Reshaping a minibinder for a bacterial hydrogenase maturation protease

The target, a bacterial hydrogenase maturation protease: MIPVSVVRPTCCESILTDLLIVGVGNLLMGDDGAGLRVIERLRGEILPEGVRLEDAGLCGLGLLDIWRGHRKVWLIDAVNVAGGCPGEVRWLPAQAVPRVERFDAHGGLEAVLTLAAELGELPEELELLAIVPEQVAPGQRLSAACARAVEAAVGMVLERLA

The starting design, a helical minibinder of 82 residues: SEREEEAEAIVDELLYERMRSSLERFARFLERKFEGLSEEEKRELLRRIVGVLSDGNRRYARVVERLFEEVDERLREERRRR

Backbone model:
Amino acid sequence: MIPVSVVRPTCCESILTDLLIVGVGNLLMGDDGAGLRVIERLRGEILPEGVRLEDAGLCGLGLLDIWRGHRKVWLIDAVNVAGGCPGEVRWLPAQAVPRVERFDAHGGLEAVLTLAAELGELPEELELLAIVPEQVAPGQRLSAACARAVEAAVGMVLERLA
Amino acid sequence: SEREEEAEAIVDELLYERMRSSLERFARFLERKFEGLSEEEKRELLRRIVGVLSDGNRRYARVVERLFEEVDERLREERRRR
């Protein structure tokens, strides 16, 4: 028998009550794809009811639409952190999101968060799982440090979900 | 100069085209925020958005301003067809 929850979650009600885990990045730029790789790996795991995964790619300001209606949002992103070592993984609360750098021209995570705050569009709970990159350059392969970091990040997500 | 302005316009167009797919989500956000806003309120919303973005990237702010205007015009056209 197919679980009823699988048939019915097309309803918007599940969006309003649950956790959204969002990967951000570019799979074509080496370690900048690490957040998306974590999402890919999490799709192979058994997750608690009410947890949704989203591969947001290079969404930029589109995050304001993607996280609409979710009370809790966890972002997973490869970002430079002051004093951070390549391959390091750590949780950061939204208020502590530093002036992190992204490698694109369509606005950084800081701009999205600032605009969301200005417009009253922040989720109630917003956290960042930061992965410190080693190499951001054209290519689909993760550095050895970030390949290990992806595995560590999966574990840290599963631990927090428990 | 006119040459510099033309060059900036070309770069702006290339940026807009490269970012189009990633901006479609933001366009849906804008459509939702436009509900029930007067023209003055839309201008104030745009001013707030551009203000936040211009501190970091003027070119990106111009691209977003263009998107805002396109969404607004689309919604007006839809109302006229009713």
């Amino acid at each position: 028998m197919i679980p009823v929850s699988v048939v019915r979650p097309t309803c918007c009600e599940s969006i309003l009550t649950d956790l959204l885990i969002v990967g951000v990045g570019n799979l074509l730029m080496g370690d900048d794809g690490a957040g998306l790789r974590v999402i890919e790996r999490l799709r192979g795991e058994i997750l608690p009811e009410g947890v949704r995964l989203e591969d947001a790619g290079l969404c930029g300001l589109g995050l304001l639409d993607i996280w609409r209606g979710h009370r809790k949002v966890w972002l997973i992103d490869a970002v430079n952190v002051a004093g951070g070592c390549p391959g390091e993984v750590r949780w950061l609360p939204a208020q502590a999101v530093p002036r992190v750098e992204r490698f694109d021209a369509h606005g950084g995570l800081e701009a999205v968060l600032t605009l969301a705050a200005e417009l009253g569009e922040l989720p109630e709970e917003l956290e960042l799982l930061a992965i410190v990159p080693e190499q951001v350059a054209p290519g689909q392969r993760l550095s050895a440090a970030c390949a290990r970091a992806v595995e560590a990040a999966v574990g840290m997500v599963l631990e927090r979900l428990a | 100069s006119e040459r510099e302005e033309e060059a900036e316009a070309i770069v702006d167009e290339l940026l807009y085209e490269r970012m189009r797919s990633s901006l479609e989500r933001f366009a849906r956000f804008l459509e939702r925020k436009f509900e029930g806003l007067s023209e003055e309120e839309k201008r104030e919303l745009l001013r707030r958005i551009v203000g936040v973005l211009s501190d970091g990237n003027r070119r990106y702010a111009r691209v977003v301003e263009r998107l805002f205007e396109e969404v607004d015009e689309r919604l007006r056209e839809e109302r006229r067809r009713r």

The site on the target includes a glycine-rich loop from Gly57 to Gly62 and a helical surface bearing Leu64, Ala111, Val112, Leu115 and Leu119. Nearby lie His106 and the acidic Asp65, Glu118 and Glu121. None of these binders has been made or tested, so all structures and effects on binding are predictions. Each trial applies one or more swaps to the template, the best design so far.

What happens with F29H+Y60Q? The pair is expected to hurt, so the template stays. Binder Phe29, in helix 1, lies against target Leu64, Asp65, Leu119 and Glu121. Binder Tyr60, in helix 3, meets target Leu61, His106 and Gly107. The variant has no reliable placement, perhaps because both replacements offer less nonpolar surface.

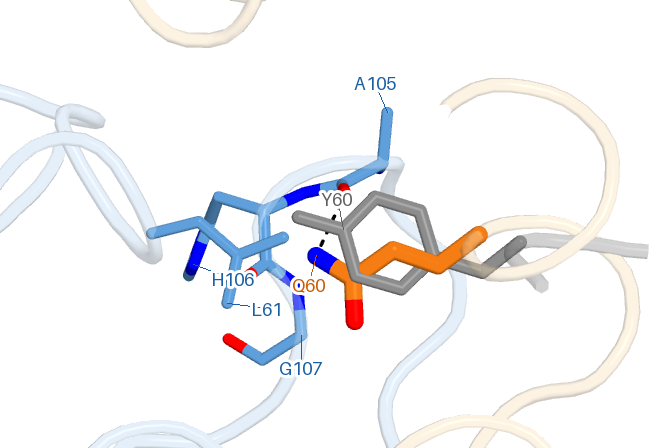
Y60Q beside target Leu61, His106 and Gly107, with the old side chain gray, the new one orange and target residues blue. Each close-up shows one of several predicted models, with close polar atoms joined by dashes; a bond that most other predictions lack is treated as absent in the text.

How does R18E+S22E+G56A fare? It is expected to help, and becomes the template. In binder helix 1, Ser22 rests on target Cys59, whereas Glu22 hydrogen-bonds to the target backbone from Leu58 through Leu61. A carboxylate suits a loop's exposed amides, which may explain the gain. Credit is uncertain, though, since binder Glu18 also picks up target Leu58, and binder Ala56 grazes target Ala111.

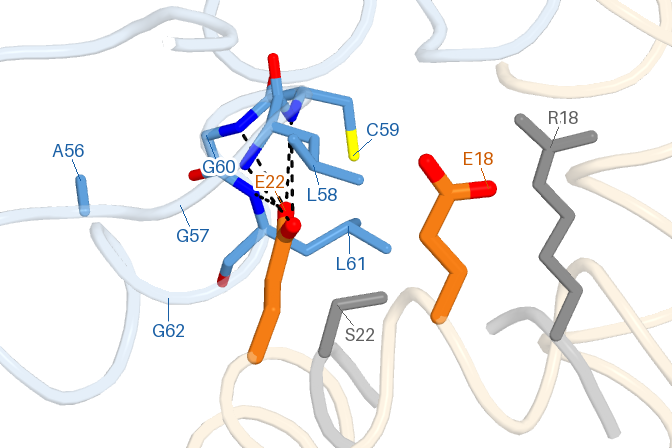
S22E and R18E along the target loop from Ala56 to Gly62.

What about R25S+L45F? These swaps are expected to hurt badly and are dropped. Binder Arg25, in helix 1, forms a salt bridge with target Glu54, hydrogen-bonds to the Asp55 backbone and lies along Gly62, Asp65 and Ile66. Short, neutral serine keeps little of this. Binder Phe45 meets target Leu119 more fully than leucine does, apparently without compensating.

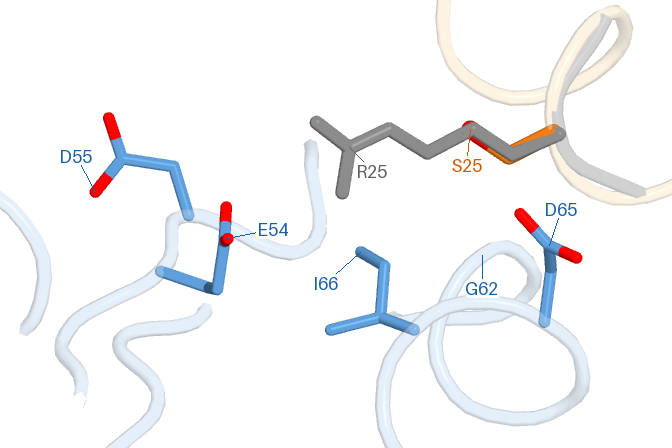
R25S near target Glu54, Asp55, Asp65 and Ile66.

Where does E18D+R48N lead? It is expected to hurt greatly, leaving the template unchanged. Binder Glu18 touches target Leu58, while Arg48, in binder helix 2, holds target Glu118 through a salt bridge and a backbone hydrogen bond. No dependable complex emerges, so shorter reach and the lost positive charge are only possible causes.

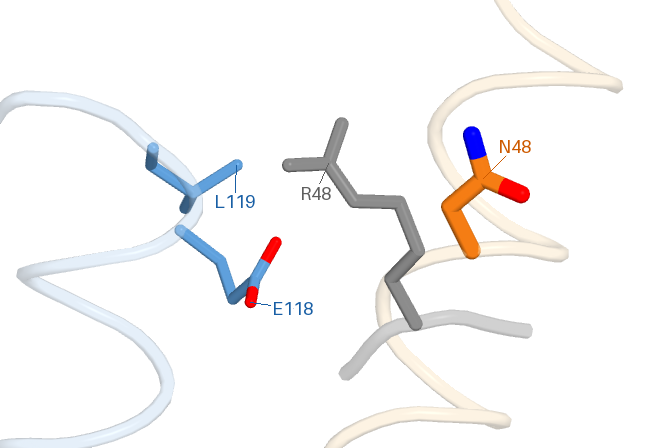
R48N beside target Glu118 and Leu119.

What would L15N+E22V do? This trial is expected to hurt sharply and is set aside. Binder position 15 makes no lasting target contact either way. Binder Val22 touches target Leu58 and Cys59, but its hydrocarbon side chain cannot supply glutamate's hydrogen bonds to the loop. Their loss is the likeliest explanation.

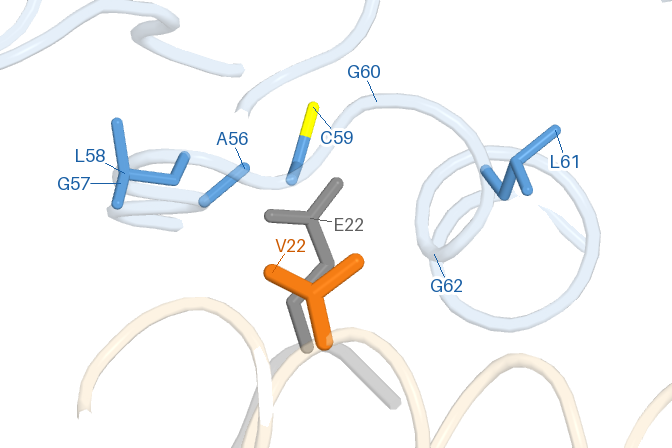
E22V against the target loop from Ala56 to Gly62.

And L53F+D55N, both in binder helix 2? Together they are expected to help, and both enter the template. Binder Leu53 only brushes target Ala111, whereas Phe53 reaches target Leu61, Ala111 and Val112. The larger ring plausibly fills nonpolar space that leucine leaves open. Binder position 55 has no stable contact before or after.

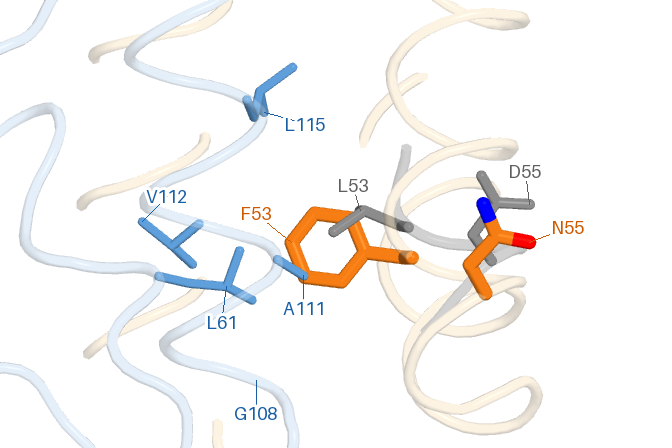
L53F and D55N with target Leu61, Ala111 and Val112.

What follows from K33Y+N57S? The combination is expected to hurt severely and is not kept. Lys33, in binder helix 1, pairs its charge with target Glu121, which neutral tyrosine cannot do. Asn57, in a binder loop, only skims target Asp104. The variant cannot be placed with confidence, so its contacts are unknown.

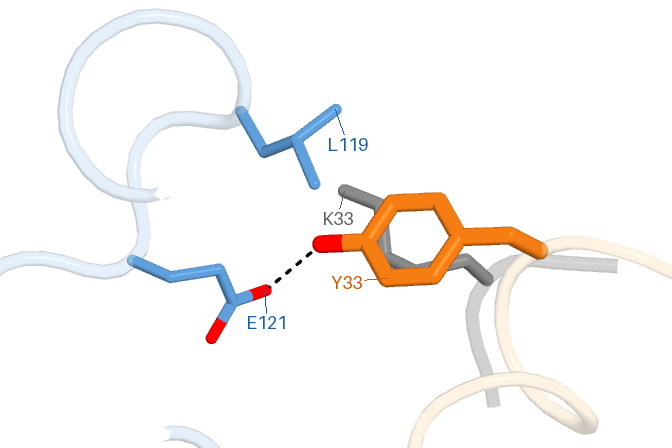
K33Y beside target Leu119 and Glu121.

What does K33Y do alone? It too is expected to hurt severely, so lysine stays. Again no trustworthy arrangement appears, which shows that this swap suffices for the setback on this template. Losing the salt bridge to target Glu121 may contribute, but the contacts do not establish a cause.

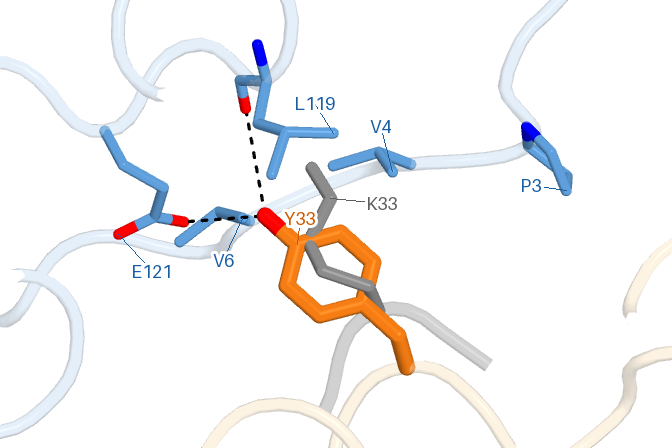
K33Y with target Pro3, Val4, Val6, Leu119 and Glu121.

How about E22S+V52L+F53L? The trio is expected to hurt a great deal and is discarded. It removes the binder carboxylate that grips the target loop, alters the side chain on target Ala111 and Thr114, and takes away the ring that reaches target Leu61 and Val112. With three changes and no reliable complex, blame cannot be divided.

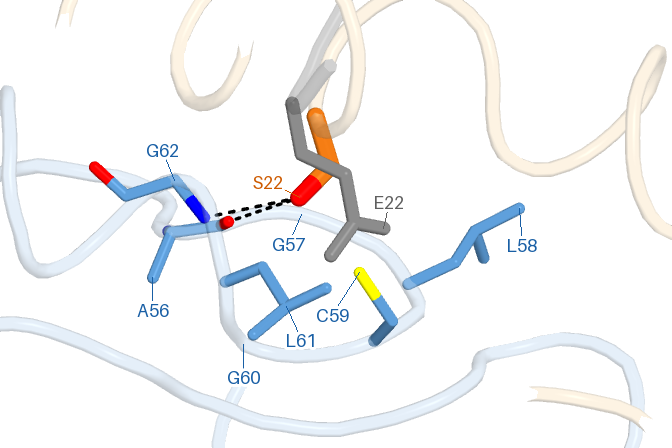
E22S along target Ala56 through Gly62.

What difference does V52I make? This single swap is expected to help and is carried forward. In binder helix 2, Val52 contacts target Ala111 and Thr114, and Ile52 keeps both while adding target Leu115. Isoleucine branches near the backbone as valine does, so its extra carbon probably extends the nonpolar contact without disturbing the fit.

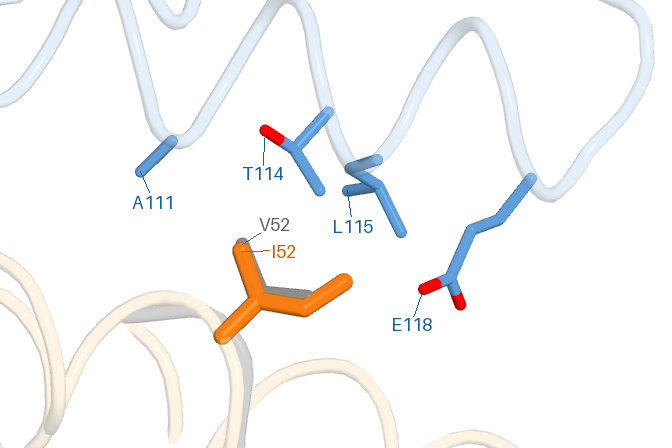
V52I facing target Ala111, Thr114 and Leu115.

What should we make of E22S+R32Q+I52T? It is expected to hurt heavily, and the template stands. Binder Glu22 bonds to the target loop, binder Arg32 pairs with target Asp65, and binder Ile52 covers target Ala111, Thr114 and Leu115. The variant's placement is uncertain. Glutamine would ease repulsion from nearby target Arg68, but any relief seems outweighed by lost bonds and nonpolar surface.

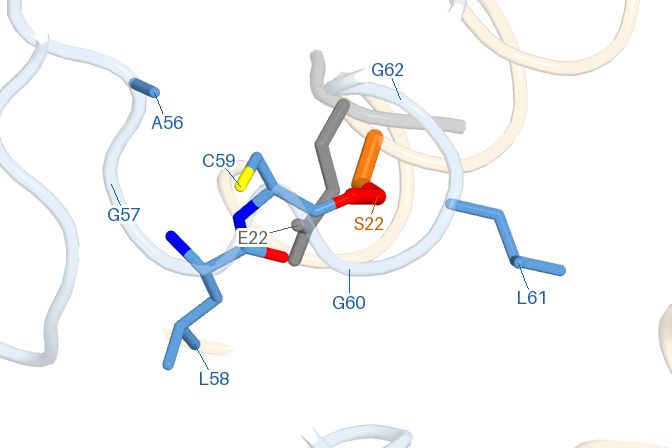
E22S near target Leu58, Cys59, Gly60 and Leu61.

How does M19L+Y60L turn out? These swaps are expected to help, giving a new template. In binder helix 1, Leu19 keeps methionine's contact with target Leu58 and adds Cys59. Binder Leu60 retains target Cys59 but gives up Gly108. Compact leucines may fit this loop better, although the contacts explain little, and binder Arg25 even loses its salt bridge to target Glu54.

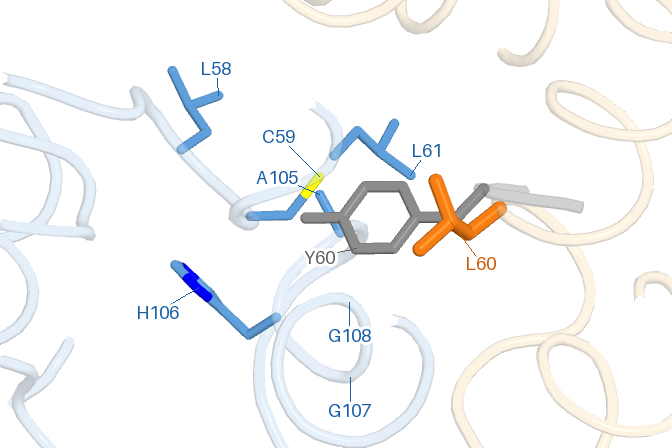
Y60L among target Cys59, Leu61, His106 and Gly108.

What comes of E2L+K33Y+N57S? It is expected to make little difference and is not adopted. Binder position 2 stays clear of the target, and Ser57 only grazes target Asp104. Binder Tyr33 now rests on target Leu119 and Glu121, perhaps offsetting the lost salt bridge. The contacts do not reveal why this template tolerates tyrosine when the earlier one does not.

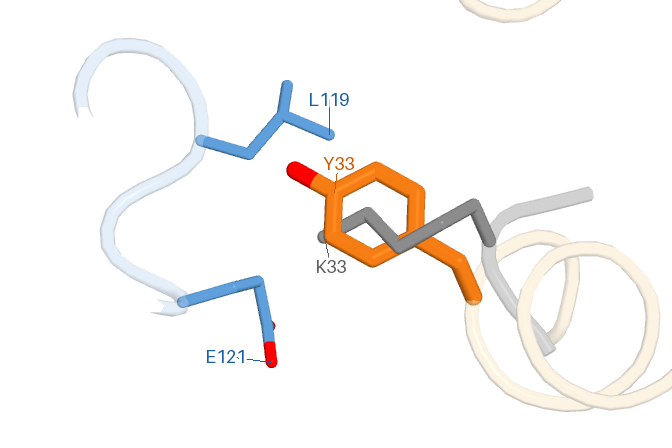
K33Y next to target Leu119 and Glu121.

What is the effect of E17Q+L46K? Binding is expected to stay about the same, so the template holds. Neither binder position contacts the target consistently, before or after. Elsewhere, binder Asn57 gains a hydrogen bond to the target His106 backbone while binder Arg48 loses packing against target Glu118, shifts that may cancel.

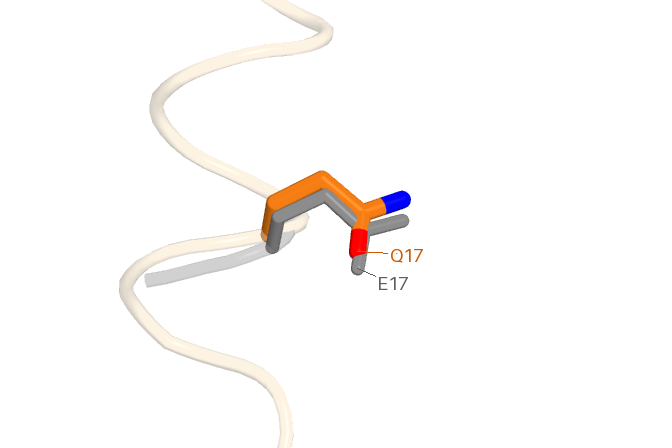
E17Q, with no target residue near enough to draw.

And K33Y by itself on this template? It is expected neither to help nor to hurt, and lysine remains. Tyrosine again trades the salt bridge for contact with target Leu119 and Glu121, while binder Leu15, Asn57 and Leu60 settle against target His106. The tolerance therefore needs neither E2L nor N57S.

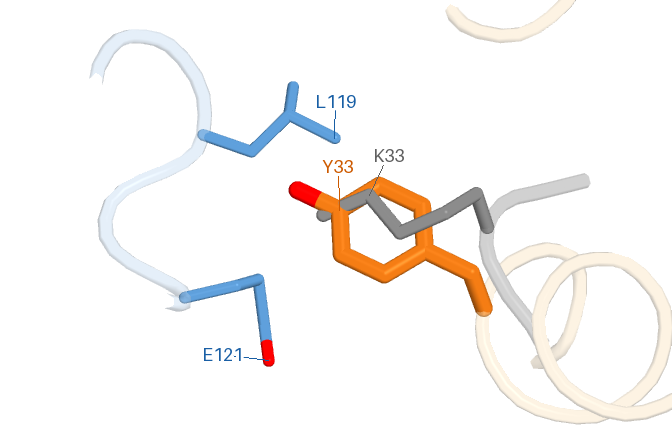
K33Y alongside target Leu119 and Glu121.

What does L19F bring? The swap is expected to hurt, so leucine stays. Binder Phe19 keeps target Leu58 and Cys59 and adds His106, so the contacts alone do not account for the result. Possibly the rigid ring fits less comfortably beside the loop.

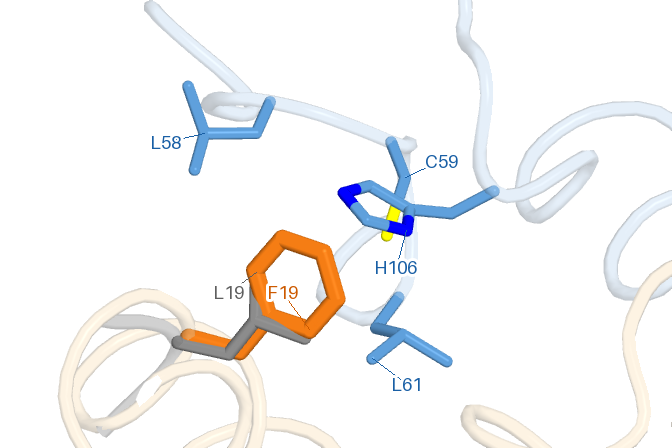
L19F with target Leu58, Cys59, Leu61 and His106.

How does K33Y+N57S+E69D compare? It is expected to leave binding much as it is, and is not retained. Binder Tyr33 touches target Leu119 in place of lysine's bridge to Glu121, and binder Ser57 and Leu60 meet target His106, perhaps in compensation. Position 69, in binder helix 3, has no regular target contact either way.

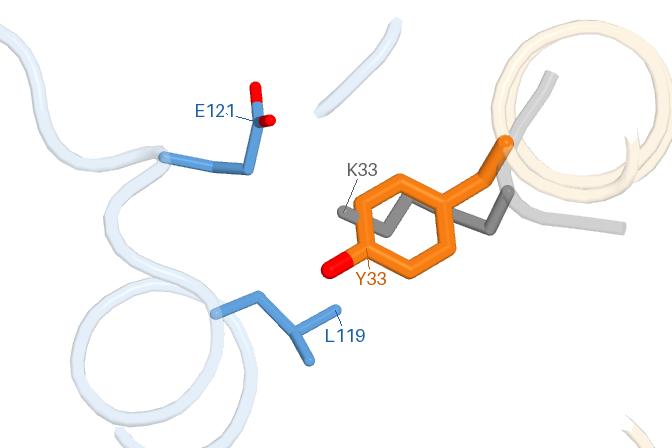
K33Y near target Leu119 and Glu121.

What happens with F29L+A56G? The pair is expected to hurt substantially and is left behind. Binder Phe29 spans target Leu64, Leu119 and Glu121, but leucine reaches only Leu64. Binder Gly56 loses alanine's contact with target Gly107 and may loosen helix 2. Binder Phe26, Leu45 and Arg48 also lose packing, suggesting a wider disturbance that either swap could cause.

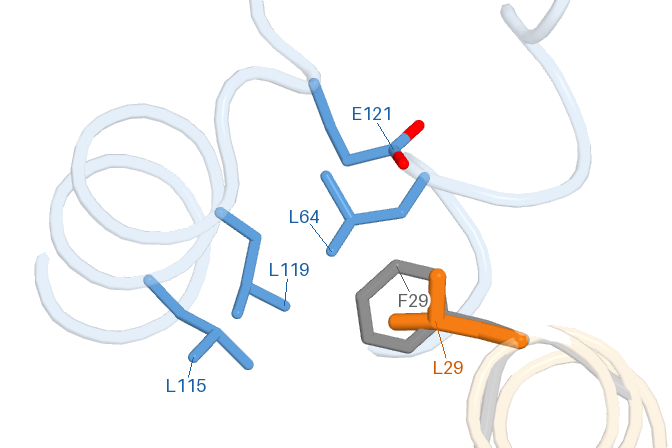
F29L among target Leu64, Leu115, Leu119 and Glu121.

The best design overall carries R18E+M19L+S22E+V52I+L53F+D55N+G56A+Y60L. It has a confidently modelled interface and is predicted to bind far better than the start.

Its sequence: SEREEEAEAIVDELLYEELRSELERFARFLERKFEGLSEEEKRELLRRIVGIFSNANRRLARVVERLFEEVDERLREERRRR

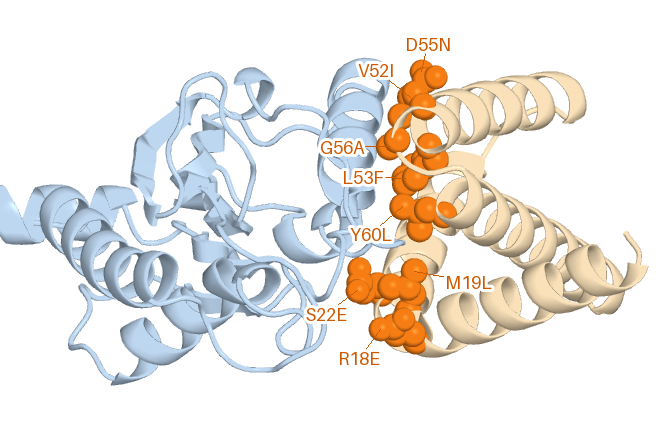
The final complex, with the target pale blue, the binder pale orange and side chains that differ from the start as orange spheres.

What does this target want from a binder? At its Gly57 to Gly62 loop, the predictions favor binder Glu22 bonding to the backbone, supported by Glu18, Leu19 and Leu60. Against its nonpolar surface they favor aromatic rings at binder positions 29 and 53, isoleucine at 52 and alanine at 56. Of all these preferences, only isoleucine over valine at 52 and leucine over phenylalanine at 19 rest on single swaps.

At the acidic rim, the predictions favor keeping binder Arg25 near target Asp65 and binder Arg48 on target Glu118. Binder Lys33 is the safer partner for target Glu121, since tyrosine is at best neutral. They disfavor designs that shorten those arginines, shrink the rings at 29 and 53, or replace Glu22 with a side chain unable to grip the loop.